# Substitutions in an antibody Fv against a Fulvivirga carrier domain

This site poses a mixed chemical problem: aromatic and aliphatic side chains lie among acidic ones, so a binder has to cover nonpolar surface while supplying partners for the carboxylates beside it. The target is a carrier domain-containing protein from a Fulvivirga species, possibly a single domain of that protein. All structures and binding changes here come from computation on predicted interfaces, and none is measured.

Target sequence: MKVMQKVTKEYLVEWIKKEISHETGIEVPLVDVHTELINFRIDSIQTGAILQKLEKVLNLELGILMFWDYPTIDKLTDYLIEEINKKS

Starting Fv: VH: QVHLVQSGAEVKKPGASVKVSCKASGYTFTDRIIHWVRQAPGQRLEWMGWITGRIGNTRYSQKFQDRVTITRDTSASTAYMELSSLRSEDTAVYYCALNQGDGGMTLFGIWGQGTMVTVSS VL: DIVMTQSPDSLAVSLGERATINCKSSQNITSNKEGLNYLAWYQQKPGQPPKLLFYWASTRASGVPDRFSGSGSGTDFTLTISSLQAEDVAVYYCHQGLLMTATFGGGTKVEIK

Numbering is sequential along each chain. In the starting model, the heavy chain gathers around target Trp68, Asp69 and Tyr70, while the light chain covers target Asp43, Ser44 and Ile45. Each trial is built on and compared with the incumbent, the best design so far.

## Trial 1: heavy Met105Val, light Tyr38Phe/Leu98Tyr

Heavy Met105Val with light Tyr38Phe/Leu98Tyr is predicted to be favorable for binding, and the variant becomes the incumbent. In CDR-L1, light Phe38 gives up the tyrosine's hydrogen bond to the target Ser44 backbone, keeps contact with target Asp43 and adds Ile45. In CDR-L3, light Tyr98 lies against target Asp43, where leucine only grazed Arg41. Heavy Val105 makes marginal contacts, and neighboring Gly104 gains a backbone hydrogen bond to target Ser44. Better aromatic coverage may contribute, but no substitution is isolated.

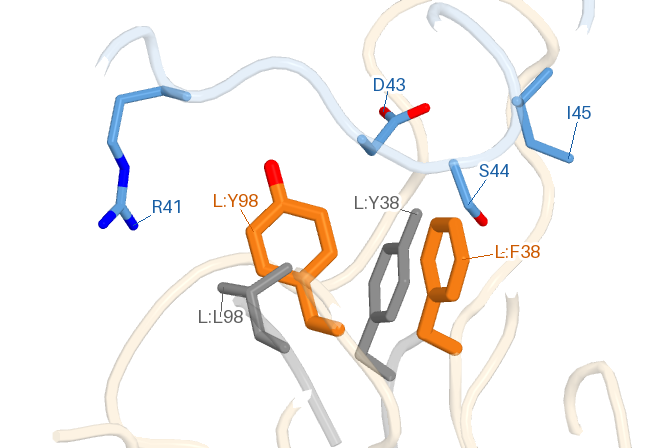
Light Tyr38Phe/Leu98Tyr beside target Arg41, Asp43, Ser44 and Ile45, with old side chains gray, new ones orange and target residues blue. Each close-up shows one of several predicted models, with close polar atoms joined by dashes; a bond that most other predictions lack is treated as absent in the text.

## Trial 2: heavy Thr52Ile, light Phe38Tyr

Heavy Thr52Ile with light Phe38Tyr, set against the incumbent, gives the incumbent a large predicted binding advantage. The variant cannot be placed reliably on the target. In CDR-H2, heavy Thr52 contacts target Trp68 and hydrogen-bonds to Asp69, a bond that isoleucine's side chain cannot make. Because the starting design accommodates light Tyr38, the lost hydroxyl is the likelier cause.

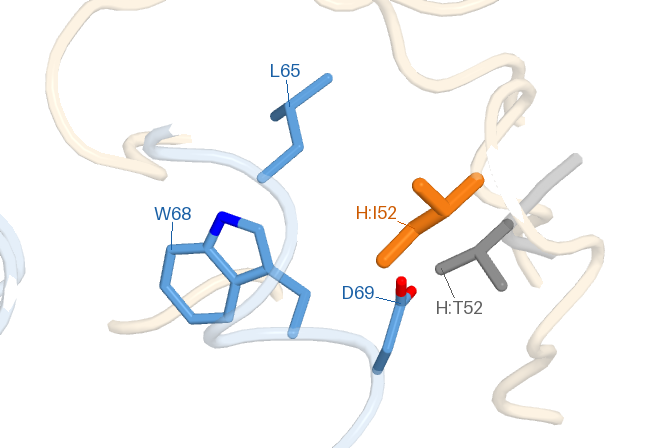
Heavy Thr52Ile with target Leu65, Trp68 and Asp69.

## Trial 3: heavy Arg32Lys/Ile55Gly

Heavy Arg32Lys/Ile55Gly may render the binder far less potent than the incumbent, according to the prediction. Either residue at heavy 32 only brushes target Leu65. Heavy Gly55 trades isoleucine's packing against target Asp69 and Tyr70 for a backbone hydrogen bond to Asp69, and heavy Arg54 loses its salt bridge to that aspartate. The isoleucine may both cover the target and steady CDR-H2.

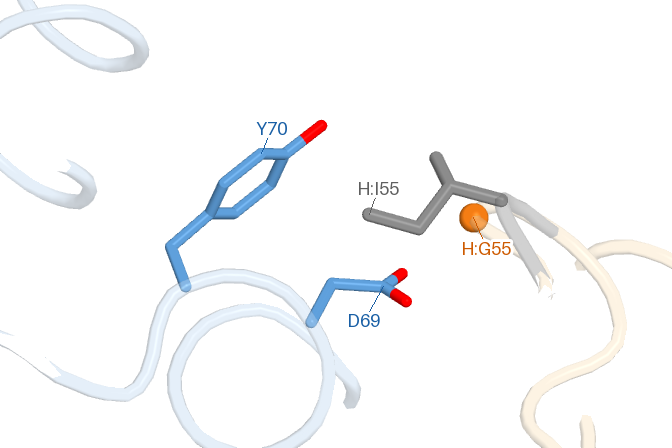
Heavy Ile55Gly with target Asp69 and Tyr70.

## Trial 4: light Phe38His/Trp56Phe

With light Phe38His/Trp56Phe, predicted affinity worsens. Light Phe38 and Trp56, the latter in CDR-L2, both rest against target Ile45. The more polar histidine retains only a faint contact with target Asp43, and the smaller Phe56 has no consistent partner. Light Lys33 also leaves target Ile45, so uncovering this hydrophobic side chain is a plausible cost.

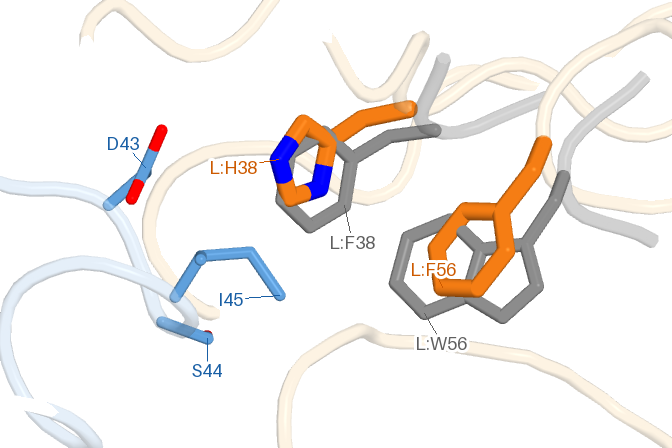
Light Phe38His/Trp56Phe with target Asp43, Ser44 and Ile45.

## Trial 5: heavy Gly104Lys, light Ser31Lys/Leu99Asn

Heavy Gly104Lys with light Ser31Lys/Leu99Asn is predicted to be strongly unfavorable for binding. No dependable arrangement of the complex emerges. In the incumbent, heavy Gly104 bonds through its backbone to target Ser44, light Ser31 hydrogen-bonds to target Asp43, and light Leu99 lies against target Arg41 and Asp43. Long lysines may crowd these close approaches despite the nearby negative charge, although the effects cannot be separated.

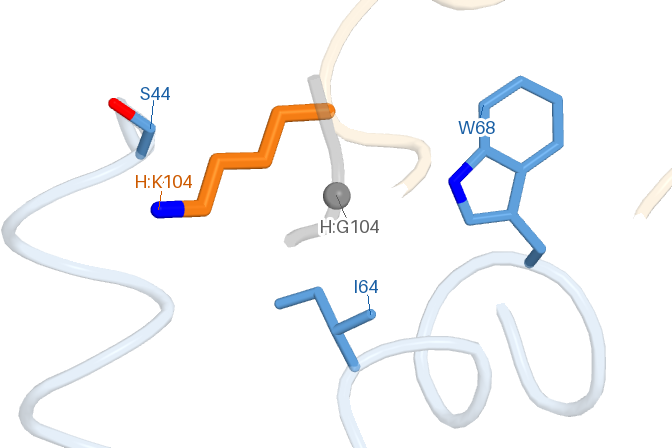
Heavy Gly104Lys with target Ser44, Ile64 and Trp68.

## Trial 6: heavy Trp50Tyr, light Ser31Met

Heavy Trp50Tyr with light Ser31Met falls far behind the incumbent in predicted binding. Its position on the target is again uncertain. Tyrosine offers target Trp68 less ring surface than heavy Trp50 does, and methionine lacks the hydroxyl that links light Ser31 to target Asp43. Either loss could be responsible.

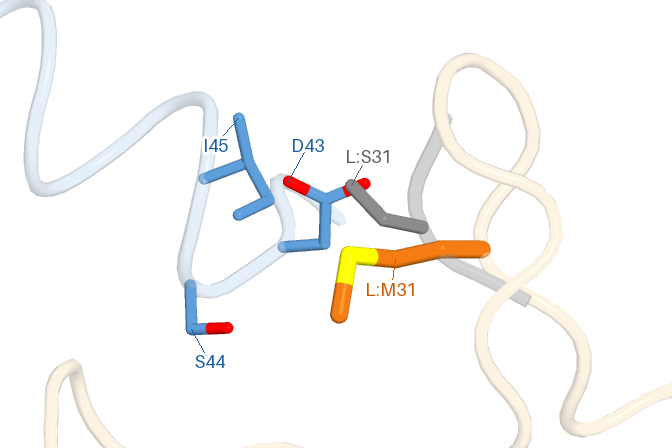
Light Ser31Met with target Asp43, Ser44 and Ile45.

## Trial 7: heavy Gly103Ser/Thr106Ile

Heavy Gly103Ser/Thr106Ile may make the binder more potent, by the model's estimate, and both substitutions are carried forward. In CDR-H3, heavy Ile106 settles against target Trp68, which threonine only skimmed. Heavy Ser103 has no persistent contact, whereas glycine grazed target Ile64. Added nonpolar surface against the indole is the visible explanation, though serine could also influence the loop's shape.

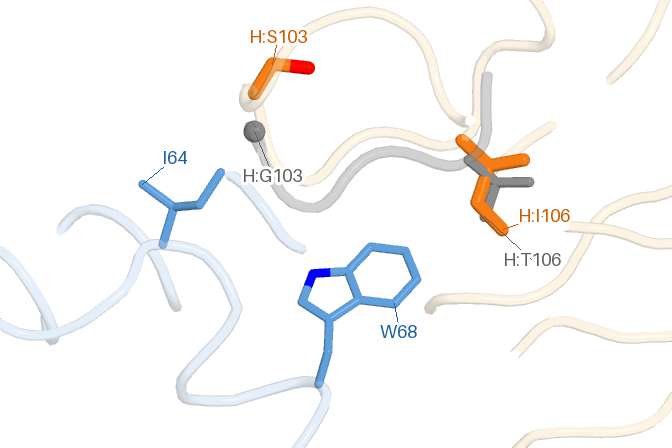
Heavy Gly103Ser/Thr106Ile with target Ile64 and Trp68.

## Trial 8: heavy Ile33Val, light Lys33Tyr/Tyr98Ser

Heavy Ile33Val with light Lys33Tyr/Tyr98Ser lowers predicted affinity. The shorter heavy Val33 keeps target Trp68 but no longer reaches Leu65. Light Tyr33 contacts target Ile45, Gln46 and Ala49 but forfeits lysine's salt bridge to Glu23. Light Ser98 loses the ring's contact with target Asp43. New contacts, including light Phe38 against target Ser44, apparently do not compensate.

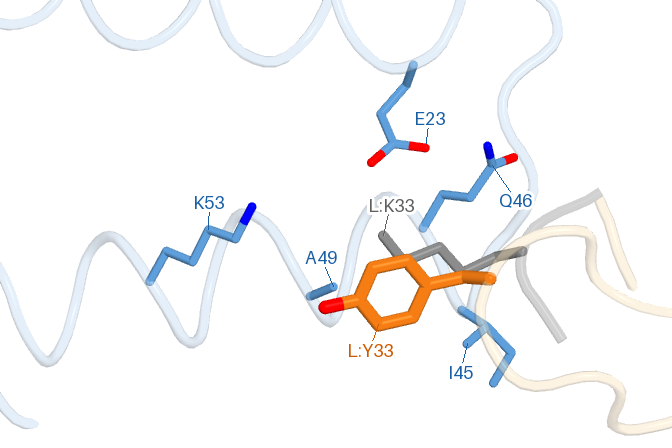
Light Lys33Tyr with target Glu23, Ile45, Gln46, Ala49 and Lys53.

## Trial 9: heavy Arg54Gly, light Tyr98Arg

Heavy Arg54Gly with light Tyr98Arg is highly unfavorable for modelled binding. Heavy Arg54 forms a salt bridge with target Asp69, hydrogen-bonds to Tyr70 and lies against Tyr70 and Tyr79, and glycine sacrifices all of this. Light Arg98 gains a salt bridge to target Asp43 but sits near positively charged target Arg41, where repulsion may offset the gain.

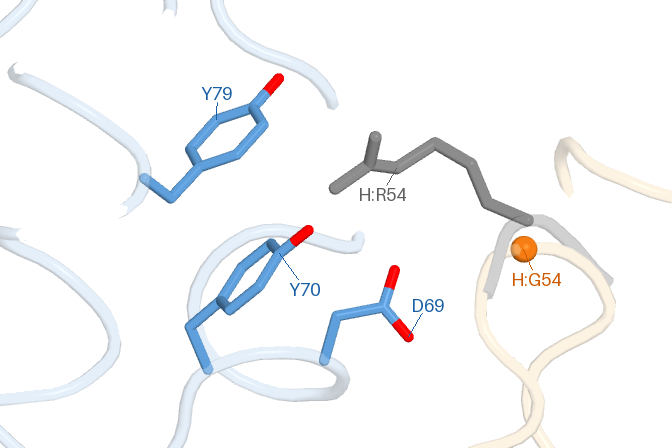
Heavy Arg54Gly with target Asp69, Tyr70 and Tyr79.

## Trial 10: light Asn32Asp/Leu99Val

Comparing light Asn32Asp/Leu99Val with the incumbent, predicted binding favors the incumbent by a wide margin. Light Leu99 spans target Ile38, Arg41 and Asp43, while the shorter valine holds only Ile38. Light Asp32 makes little contact but brings a negative charge near target Asp43. Heavy Asp102 also loses target Ile64, and light Lys33 loses target Gln46. Reduced reach and repulsion may both contribute.

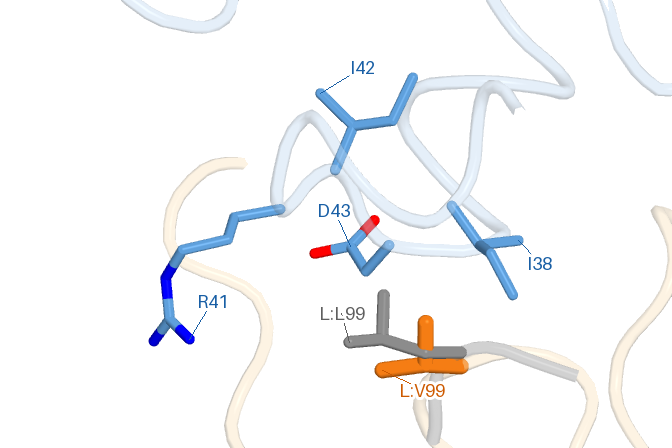
Light Leu99Val with target Ile38, Arg41, Ile42 and Asp43.

## Trial 11: light Lys33Arg/Phe38Ile/Leu99Gln

Light Lys33Arg/Phe38Ile/Leu99Gln is expected to leave the binder less potent. Light Arg33 preserves the salt bridge to target Glu23 but trades Ile45 for Ala49. Light Ile38 hardly reaches target Ile45 and loses Asp43, and light Gln99 retains only target Ile38. Light Gln27 also loses its hydrogen bond to target Arg41. Conserving the charge thus appears insufficient when the surrounding packing thins.

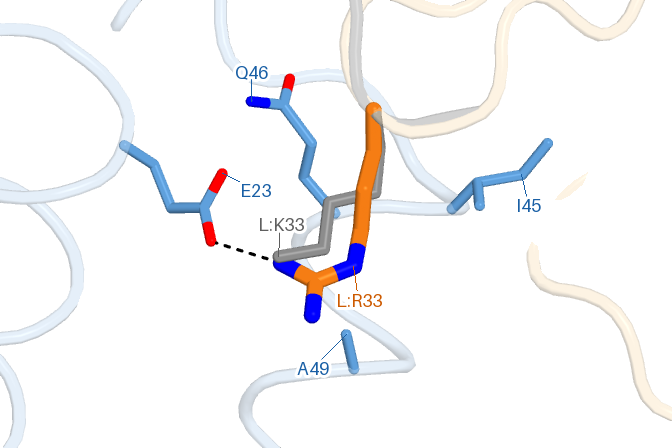
Light Lys33Arg with target Glu23, Ile45, Gln46 and Ala49.

## Trial 12: light Leu36Arg/Leu99Val

With light Leu36Arg/Leu99Val, computed affinity drops sharply. Light Arg36 meets target Ile45 more fully than leucine does, but brings a charge to a nonpolar partner. Light Val99 makes only glancing contacts with target Ile38, Ile42 and Asp43, and heavy Asp102 again loses target Ile64. Valine's recurrence in a large loss suggests that it fits poorly, without isolating its effect.

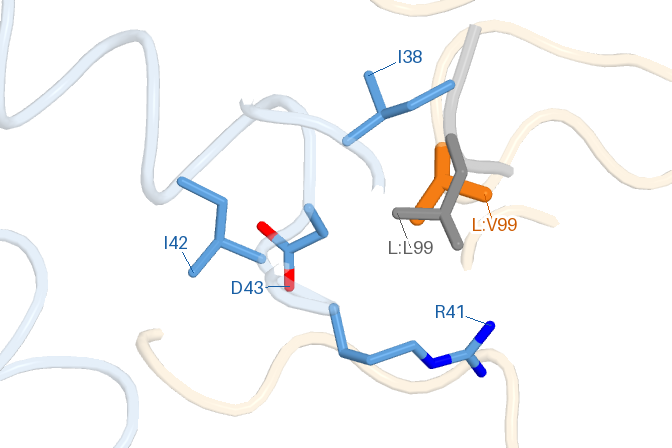
Light Leu99Val with target Ile38, Arg41, Ile42 and Asp43.

## Trial 13: heavy Gln100Pro/Leu107Val, light Met100Tyr

Heavy Gln100Pro/Leu107Val with light Met100Tyr is predicted to favor binding, and the variant becomes the incumbent. Light Tyr100 keeps methionine's contacts with target Ile38 and Trp68, exchanges Phe67 for Ser44, and hydrogen-bonds to Thr47. A ring tipped with a hydroxyl plausibly suits this partly polar surface. Neither heavy position contacts the target consistently, before or after, so contacts do not explain any contribution from them. Elsewhere, heavy Arg54 adds packing against target Met66 and Asp69 and a hydrogen bond to Tyr79, while heavy Asp102 loses target Ile64.

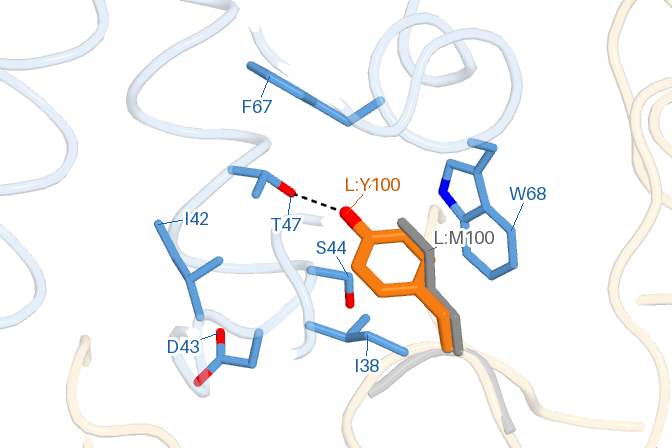
Light Met100Tyr with target Ile38, Ser44, Thr47, Phe67 and Trp68.

## Trial 14: heavy Thr52Ser, light Lys33Asn/Tyr100Met

Heavy Thr52Ser with light Lys33Asn/Tyr100Met cedes the predicted binding advantage to the incumbent. Heavy Ser52 keeps the hydrogen bond to target Asp69 but loses packing against it and Trp68, suggesting a role for threonine's methyl group. Light Asn33 retains only target Gln46, giving up the Glu23 salt bridge. Light Met100 regains target Phe67 at the expense of Ser44 and the bond to Thr47.

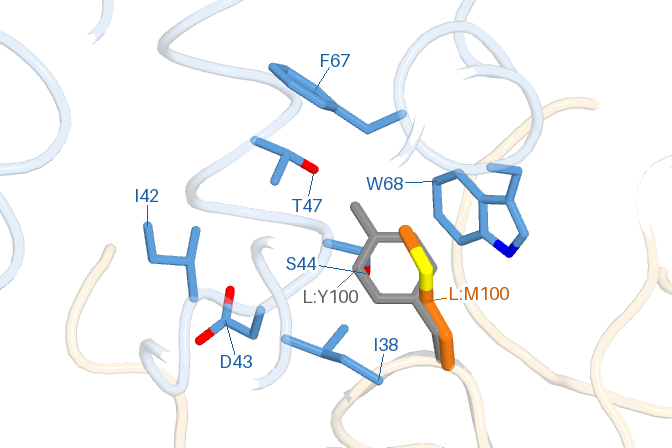
Light Tyr100Met with target Ile38, Ser44, Thr47, Phe67 and Trp68.

## Trial 15: heavy Trp50Val, light Gln27Trp/Tyr100Leu

Heavy Trp50Val with light Gln27Trp/Tyr100Leu may render the binder much less potent, as modelled. Heavy Val50 still contacts target Trp68, though with a far smaller side chain. Light Trp27 replaces a hydrogen bond to target Arg41 with packing. Light Leu100, like methionine, reaches target Phe67 but cannot hydrogen-bond to Thr47. Heavy Arg54 and Asn57 also lose packing against target Asp69, which may reflect a loosened CDR-H2.

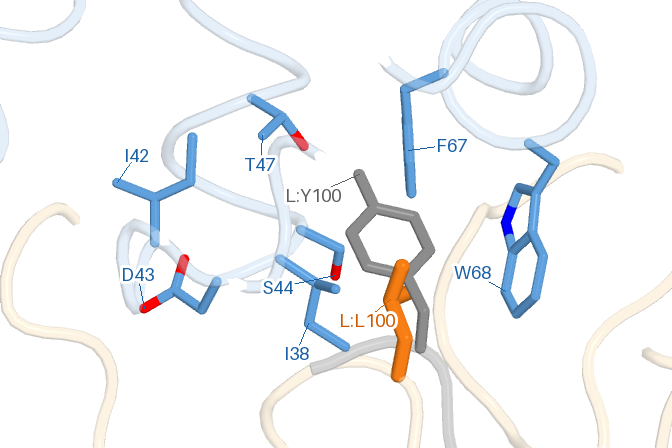
Light Tyr100Leu with target Ile38, Ser44, Thr47, Phe67 and Trp68.

## Trial 16: heavy Arg32Lys, light Tyr98Met/Leu99Ala

Heavy Arg32Lys with light Tyr98Met/Leu99Ala worsens predicted affinity. Heavy 32 remains peripheral, and light Met98 preserves contact with target Asp43. The clearest change is at light 99, where leucine covers target Arg41, Ile42 and Asp43 and alanine only brushes Ile38 and Ile42. Lost coverage is a likely cause, but size alone is an incomplete explanation, since the valine variants suffer larger losses alongside different substitutions.

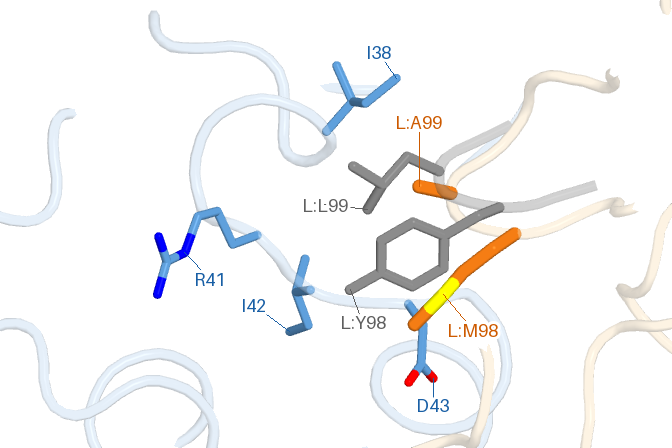
Light Tyr98Met/Leu99Ala with target Ile38, Arg41, Ile42 and Asp43.

## Trial 17: heavy Asn57Tyr/Arg59Gln, light Leu99Val

Heavy Asn57Tyr/Arg59Gln with light Leu99Val is predicted to be very unfavorable for binding. Heavy Tyr57 abandons asparagine's hydrogen bond to the target Trp68 backbone, instead bonding to Glu36 and contacting Pro71. Heavy Gln59 loses arginine's salt bridge to target Glu36, for which the neutral tyrosine bond may be a poor replacement. Light Val99 again makes only marginal contacts, and heavy Arg54 shifts from target Met66 and Tyr79 toward Tyr70.

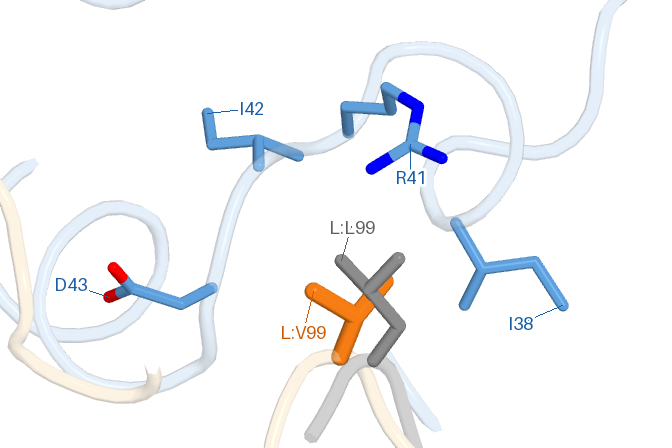
Light Leu99Val with target Ile38, Arg41, Ile42 and Asp43.

## Final design

The best design is the variant from trial 13. It carries heavy Gln100Pro/Gly103Ser/Met105Val/Thr106Ile/Leu107Val and light Tyr38Phe/Leu98Tyr/Met100Tyr. Its predicted binding is far better than that of the starting Fv, and its interface is modelled with confidence.

Final Fv: VH: QVHLVQSGAEVKKPGASVKVSCKASGYTFTDRIIHWVRQAPGQRLEWMGWITGRIGNTRYSQKFQDRVTITRDTSASTAYMELSSLRSEDTAVYYCALNPGDSGVIVFGIWGQGTMVTVSS VL: DIVMTQSPDSLAVSLGERATINCKSSQNITSNKEGLNFLAWYQQKPGQPPKLLFYWASTRASGVPDRFSGSGSGTDFTLTISSLQAEDVAVYYCHQGYLYTATFGGGTKVEIK

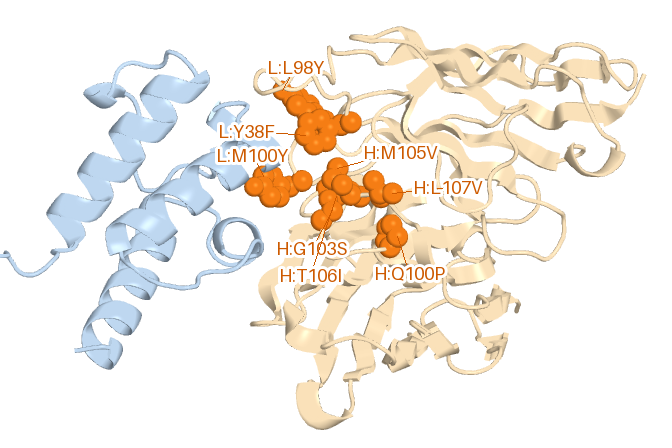
The final complex, with the target pale blue, the binder pale orange and side chains that differ from the start as orange spheres.

## What the target asks of a binder

Because substitutions are tested in groups, the preferences at single positions are inferences. The predictions favor enclosing target Trp68 with large nonpolar side chains at heavy Ile33, Trp50 and Ile106, together with light Tyr100, whose hydroxyl also reaches target Thr47. Around target Asp69 and Tyr70, they favor a small, branched hydroxyl side chain at heavy 52, arginine at 54, isoleucine at 55 and a backbone-binding asparagine at 57.

Along target Arg41 to Ile45, the predictions favor aromatic rings at light Phe38, Trp56 and Tyr98, leucine at light 99, and small residues at light Ser31 and heavy Gly104, where hydrogen bonds form at close range. Light Lys33 and heavy Arg59 supply counter-charges for target Glu23 and Glu36, respectively.

They disfavor shrinking the side chains around target Trp68 and Ile45, shortening light Leu99 or making it polar, enlarging light Ser31 or heavy Gly104, removing the salt bridges, and placing like charges beside target Arg41 or Asp43.